Substitutions in a minibinder designed against an L-PSP endoribonuclease

The starting design was a largely helical, 77-residue minibinder that lay against a helix-and-loop surface of endoribonuclease L-PSP from a mine drainage metagenome. All structures and outcomes described here were predicted by modelling, and none was measured experimentally.

Target sequence: MSVIKIIVPGIGRLPALCHAVVAGDFIFAPAHWEPGAVRCSWFPAASQTTQTLRNIELILQSCRASLADLVKLNVFMADIGDFATMNAAYLVVMGAEPPVRITVGKAALALGAVVEIDGVAYRPGAVART

Starting binder sequence: SEEAEQRERKEEFLEWLEEAGNTDHPITLDAGRILMREAGLSDEMIAAVRRAARANGAPSEESLITVAEAIEYVKQQ

Predicted structure:
Amino acid sequence: MSVIKIIVPGIGRLPALCHAVVAGDFIFAPAHWEPGAVRCSWFPAASQTTQTLRNIELILQSCRASLADLVKLNVFMADIGDFATMNAAYLVVMGAEPPVRITVGKAALALGAVVEIDGVAYRPGAVART
Amino acid sequence: SEEAEQRERKEEFLEWLEEAGNTDHPITLDAGRILMREAGLSDEMIAAVRRAARANGAPSEESLITVAEAIEYVKQQ
Repeated sequence: MSVIKIIVPGIGRLPALCHAVVAGDFIFAPAHWEPGAVRCSWFPAASQTTQTLRNIELILQSCRASLADLVKLNVFMADIGDFATMNAAYLVVMGAEPPVRITVGKAALALGAVVEIDGVAYRPGAVART
Repeated sequence: SEEAEQRERKEEFLEWLEEAGNTDHPITLDAGRILMREAGLSDEMIAAVRRAARANGAPSEESLITVAEAIEYVKQQ
């Protein structure tokens, strides 16, 4: 079983982190929102949710996978009072066949984020694109 | 004016939804309501969108419409 650490060109990254790890058939692809990347900052729970999920999607695509391959998401929120807004935005991106999910609030998130999402995908034959 | 502000908020909401959403994906009417409210759309506009959706076969708040249908209903307002 191989473990491959992936950096995706064109997606923001803290120097301490890679974008994904492929370990056998599993892809670990957490994502965070970057300051200045949010198109509609005036409703941040919704816009950070969709941007973070799109970042996960781009990372999975670099591994020849898609959002449909996600098996688990962990959603971390600064304020659980935004849960309904986050969940509505989540549906806009994720559609009818979502993975299992846990959502927690009251998190002090890096870089002033109101949402961060940790994702695990299952994709036999996942590889980094070259 | 308030009408001009509502037009601007509608356009920003549509731009976001068109960019962020997968057009074939279903959302509930309730999810749509929540997002429109968070975007600052008026209760009157939100109610009109929900009436249009119900008139087109989405009878309850748990009914599913596609993101593409949601975009079209908002554009009609």

The binder's first helix ran past target Arg39, Trp42, Phe43 and Thr50, its second helix covered target Ala84 to Ala89, and the segment between them followed target Leu91 to Ala96. Each variant was made from the parent sequence, meaning the best design at that point, and compared with it.

Leu17→Phe + Ala39→Phe was judged a loss for predicted binding. Binder Leu17 had rested on target Val92, and binder Ala39 on target Trp42. Either aromatic ring may have crowded the interface, but the variant could not be placed reliably, and the two effects were not separated.

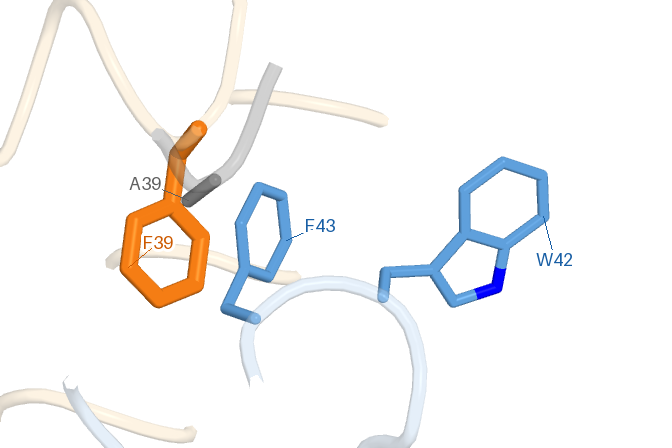
Ala39→Phe beside target Trp42 and Phe43, with the old side chain gray, the new one orange and target residues blue. The close-ups each come from a single predicted structure, whose polar contacts are dashed; the description keeps to bonds found in a majority of the models.

Leu17→Ser lowered predicted binding sharply. No dependable pose emerged, but a small polar serine would probably fail to replace leucine's hydrophobic contact with target Val92, and might also loosen the binder's own packing.

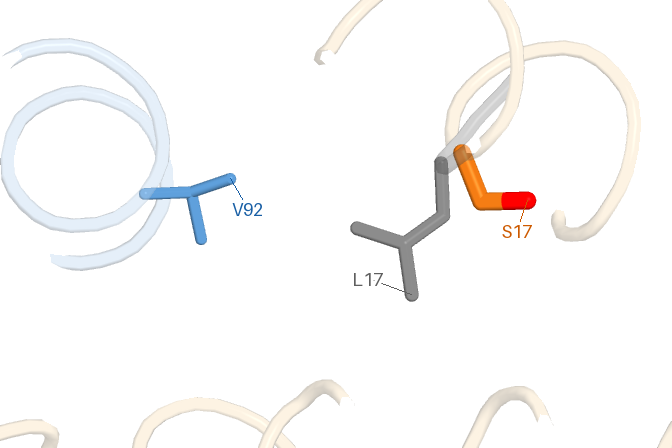
Leu17→Ser beside target Val92.

Relative to the parent sequence, Ile34→Phe was a weaker predicted binder. The isoleucine had lain across target Ala84, Thr85 and Ala88. This surface of short side chains may not accommodate a rigid ring, although the variant's placement was too uncertain to confirm a clash.

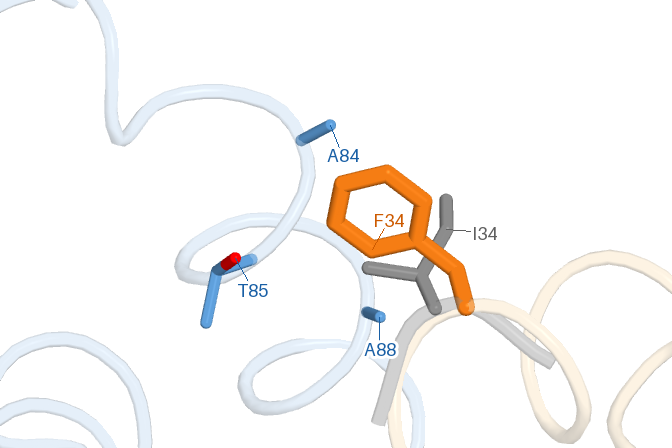
Ile34→Phe with target Ala84, Thr85 and Ala88.

After Trp16→Lys + Glu38→Ile, the binder was expected to bind far more loosely. Binder Trp16 had spanned target Cys40, Phe43, Ala46, Thr50 and Ala89 and hydrogen-bonded to Thr50, while binder Glu38 had touched target Phe43 and Thr85. Exchanging the broad indole for a flexible, charged chain was a plausible cause, but it was not isolated and no reliable pose was found.

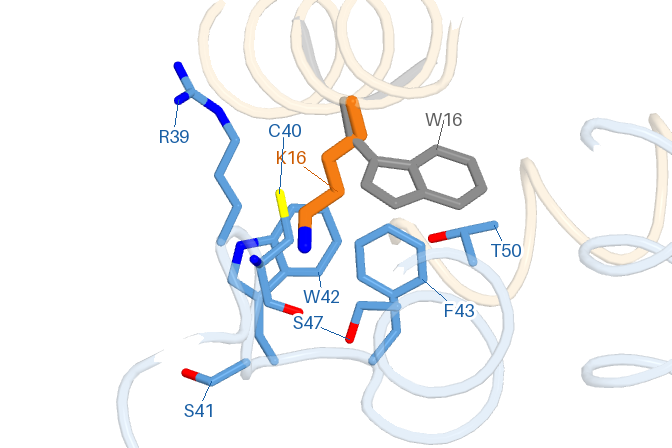
Trp16→Lys, laid onto the earlier design's pose, near target Trp42, Phe43 and Thr50.

Glu12→Phe + Asn22→Pro behaved as an improved binder in the model and became the parent sequence. Phenylalanine kept the contact with target Trp42, presumably offering that indole a better nonpolar partner. Proline, which has no amide hydrogen to donate, gave up asparagine's hydrogen bonds to target Arg54, Val92 and Val93 and only grazed the two valines. Meanwhile, binder His25 gained a hydrogen bond to the Val92 backbone and packed against Val93, and binder Arg9 reached Trp42. The gain belonged to the pair.

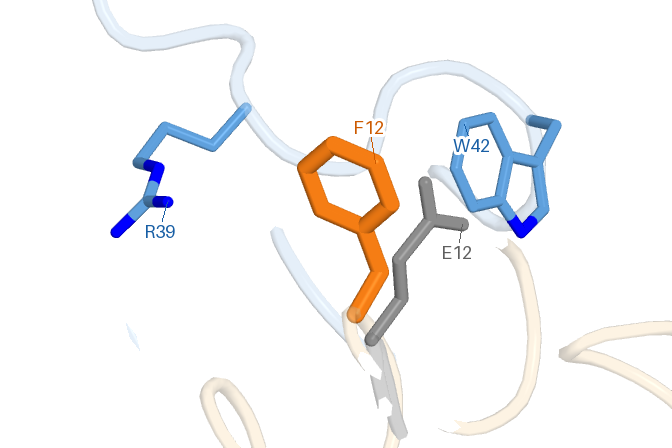
Glu12→Phe with target Arg39 and Trp42.

Ala31→Gln counted as a gain for predicted binding and was carried forward. Both residues packed against target Ala88, while binder Ile27 lost contact with target Leu91 and binder Ile34 with Ala88. These contacts did not explain the improvement.

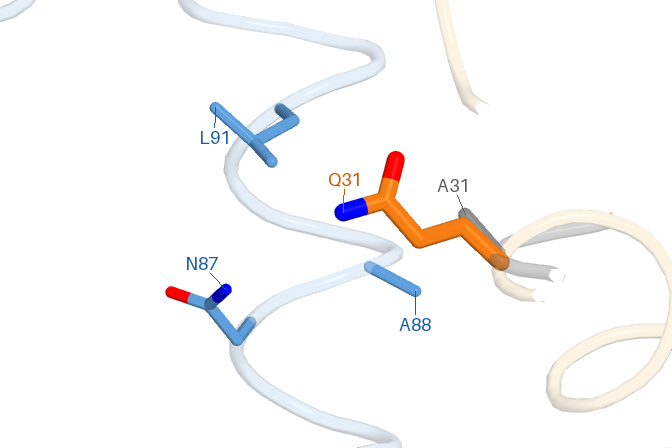
Ala31→Gln with target Asn87, Ala88 and Leu91.

His25→Asn + Met45→Glu + Pro59→Asp + Ala70→Leu raised predicted binding, and all four were retained. The compact asparagine kept hydrogen bonds to the backbone of target Val92 and Val93 and still touched Gly95, but lost histidine's bond to Gly95 and its packing on Val93 and Met94. Binder Phe13 and Ile27 gained contact with target Phe43 and Leu91, respectively, while binder Leu17 left Val92. The other substituted positions made no lasting target contact and may have acted through the fold, so no single change could be credited.

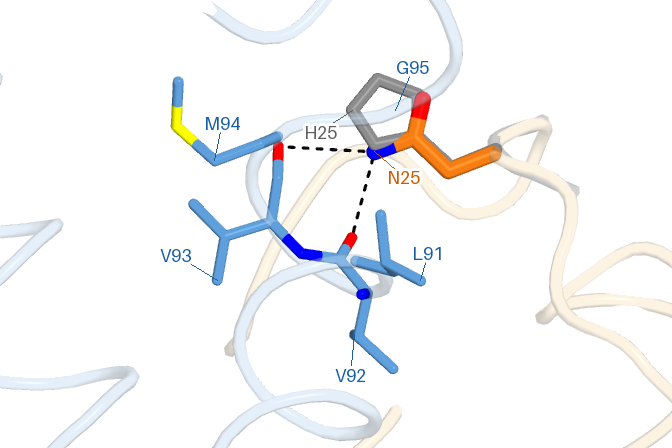
His25→Asn beside target Val92, Val93, Met94 and Gly95.

Against the new parent sequence, Gln31→Ala + Tyr73→Trp was about equally effective in the model and was not adopted. Alanine still touched target Ala88, which binder Ile34 regained, and binder position 73 remained off the interface. Glutamine's earlier advantage may have depended on context or been offset by the tryptophan.

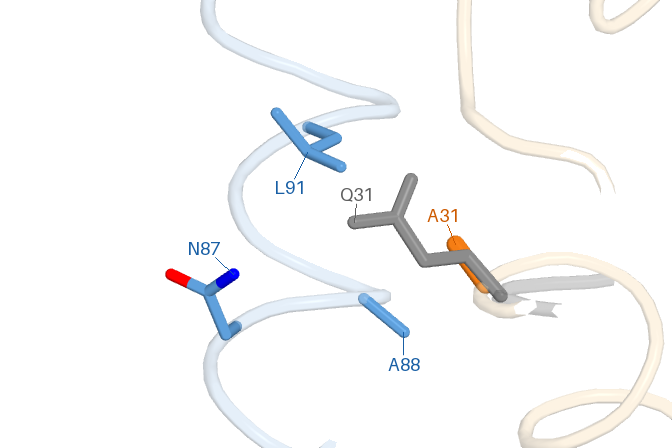
Gln31→Ala with target Asn87, Ala88 and Leu91.

With Pro22→Glu + Gln31→Val, the binder was predicted to bind more loosely. Glutamate only brushed target Arg54, without forming a salt bridge. Valine kept the contact with target Ala88, but binder Ile34 moved from target Ala84 and Thr85 to Ala88, and binder Ile27 lost Leu91. The branched valine may have disturbed its neighbours, although the loss of proline could also have contributed.

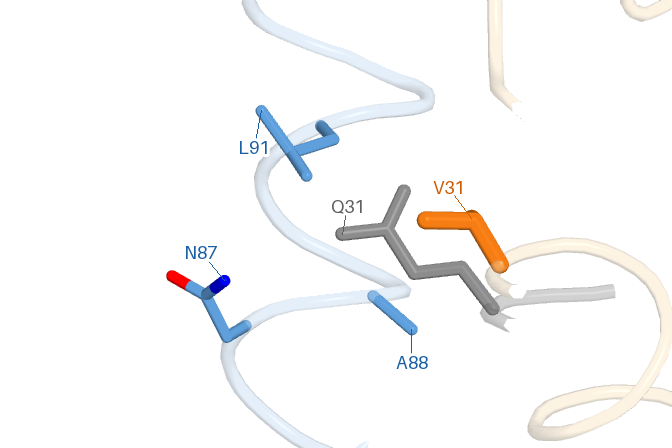
Gln31→Val with target Asn87, Ala88 and Leu91.

Arg9→Leu + Glu15→Arg + Pro26→Val + Leu35→Ile behaved as a severely compromised binder in the model. At binder position 15, a salt bridge with target Arg39 gave way to neighbouring positive charges, which probably repelled each other. Binder Ile35 kept target Ala88 but lost Ala89, and Val26 lost proline's faint contacts with target Gly95 and Ala96. Binder Leu9 still touched target Trp42, joined by Glu8. The charge reversal was a likely contributor but was not tested alone.

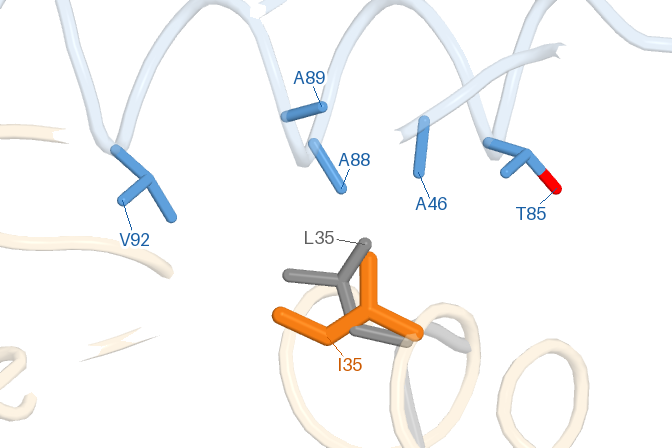
Leu35→Ile with target Ala88, Ala89 and Val92.

Phe13→Trp + Leu35→Phe was rated a large loss for predicted binding. Binder Phe13 had met target Phe43, and binder Leu35 had fitted against target Ala88 and Ala89. Enlarging both may have overfilled the interface, but the complex could not be modelled with confidence.

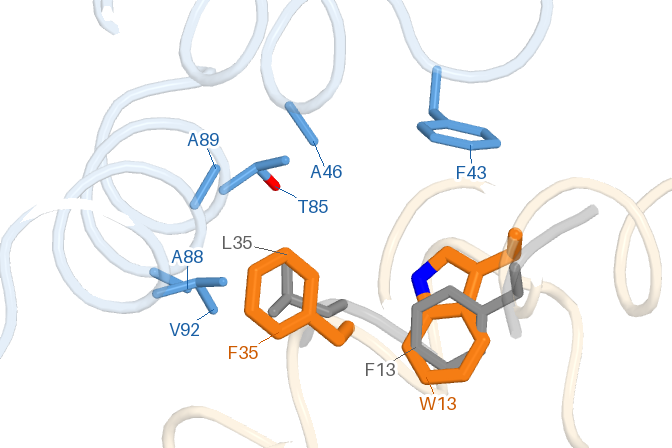
Phe13→Trp + Leu35→Phe with target Phe43, Ala88 and Ala89.

Ala20→Leu + Ile27→Phe greatly lowered predicted binding. Leucine kept the contact with target Thr50 and added a backbone hydrogen bond to Arg54, and binder Glu19 formed a salt bridge with target Arg39. However, phenylalanine held target Val92 without Leu91, and binder Phe13, Trp16 and Val67 lost target Phe43, Ala89 and Val92, respectively. The added bulk apparently disrupted nonpolar packing that the new polar contacts could not replace.

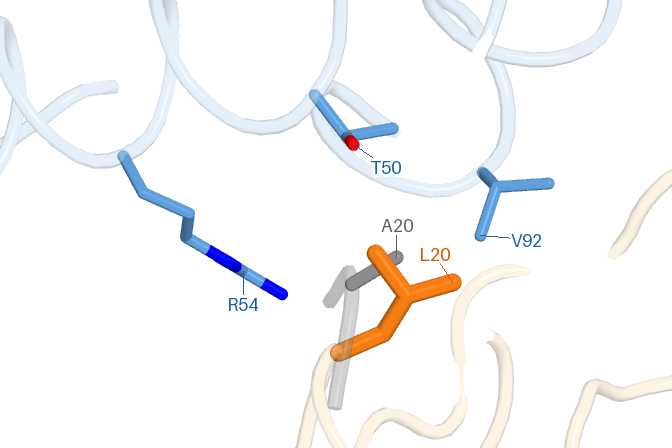
Ala20→Leu with target Thr50, Arg54 and Val92.

Compared with the parent sequence, Trp16→Thr was a poorer predicted binder. Tryptophan's packing on target Phe43, Ala46, Thr50 and Ala89 and its hydrogen bond to Thr50 were replaced by contact with Thr85. The binder shifted, with Arg9 leaving target Trp42 and Phe12 leaving target Arg39 and Cys40 for Thr85. This single substitution suggested that the large indole anchored the first helix.

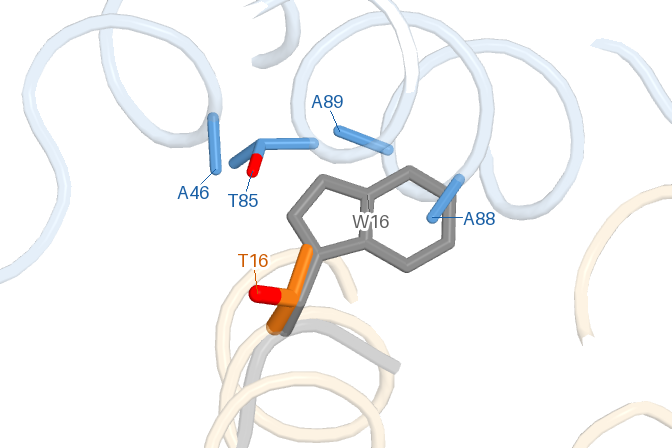
Trp16→Thr, with the old binder laid onto the new pose, near target Ala46, Thr85 and Ala89.

After Ile27→Leu + Glu38→Ala, the binder was predicted to bind more tightly, and both substitutions entered the parent sequence. Leucine retained target Leu91 and Val92, and alanine retained target Phe43 and Thr85, while the salt bridge from binder Glu15 to target Arg39 disappeared. Leucine may have fitted better, or removing a carboxylate beside Phe43 may have reduced the cost of shedding water, but the contacts did not settle this.

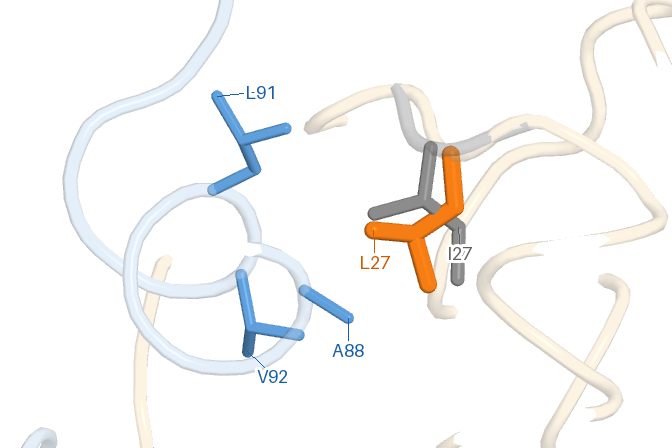
Ile27→Leu with target Ala88, Leu91 and Val92.

Arg9→Lys behaved as roughly equivalent to the parent sequence in predicted binding and was not kept. Lysine packed against target Trp42 as arginine had, suggesting that either long, positively charged chain could lie along the ring.

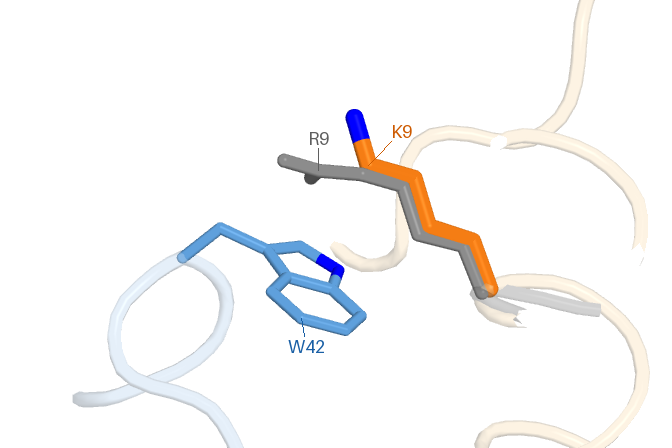
Arg9→Lys beside target Trp42.

Asn25→Asp + Ile34→Leu was judged a major loss for predicted binding and yielded no trustworthy pose. Binder Asn25 had hydrogen-bonded to the backbone of target Val92 and Val93, and aspartate's charged side chain cannot donate such bonds to carbonyls. Leucine may also have fitted target Ala84 and Thr85 less well than isoleucine. Either could account for the result.

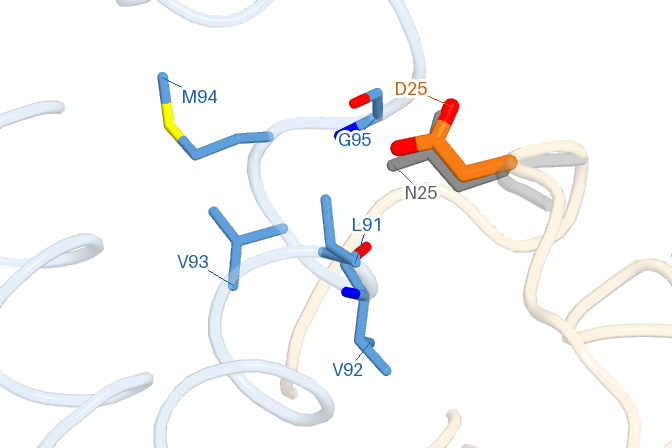
Asn25→Asp, laid onto the earlier design's pose, near target Val92, Val93 and Gly95.

The best design carried Glu12→Phe + Asn22→Pro + His25→Asn + Ile27→Leu + Ala31→Gln + Glu38→Ala + Met45→Glu + Pro59→Asp + Ala70→Leu. Its interface was modelled with confidence, and its predicted binding far exceeded that of the starting design.

Final binder sequence: SEEAEQRERKEFFLEWLEEAGPTDNPLTLDQGRILMRAAGLSDEEIAAVRRAARANGADSEESLITVAELIEYVKQQ

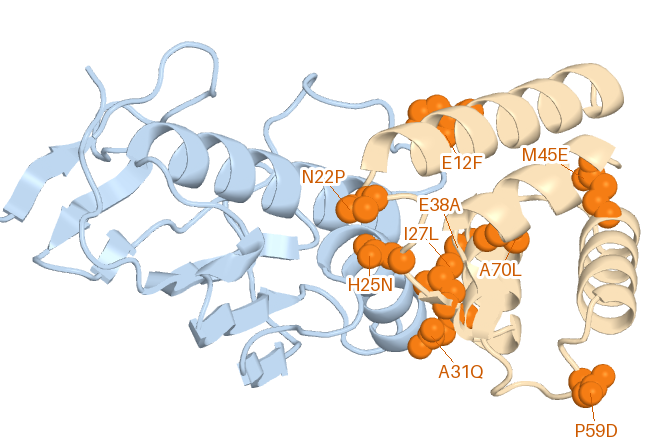
The final complex, with the target pale blue, the binder pale orange and side chains differing from the start as orange spheres.

Overall, the predictions favored a closely fitted, largely nonpolar interface. Binder Trp16 was the best-supported anchor, covering target Phe43, Ala46 and Ala89 and hydrogen-bonding to Thr50. Around target Trp42 and Phe43, the favored design used phenylalanines at binder positions 12 and 13, arginine or lysine at 9, and alanines at 38 and 39. Aliphatic binder residues Leu27, Ile34, Leu35 and Val67 covered the target helix from Ala84 to Val92, with glutamine or alanine tolerated at 31. Binder position 25 appeared to need a hydrogen-bond donor for the backbone of target Val92 and Val93.

The predictions disfavored small polar residues at binder positions 16 and 17 and phenylalanine at 34. Evidence from combined substitutions also argued, less firmly, against added bulk at 13, 17, 20, 27, 35 and 39, aspartate at 25, and a positive charge at 15 facing target Arg39.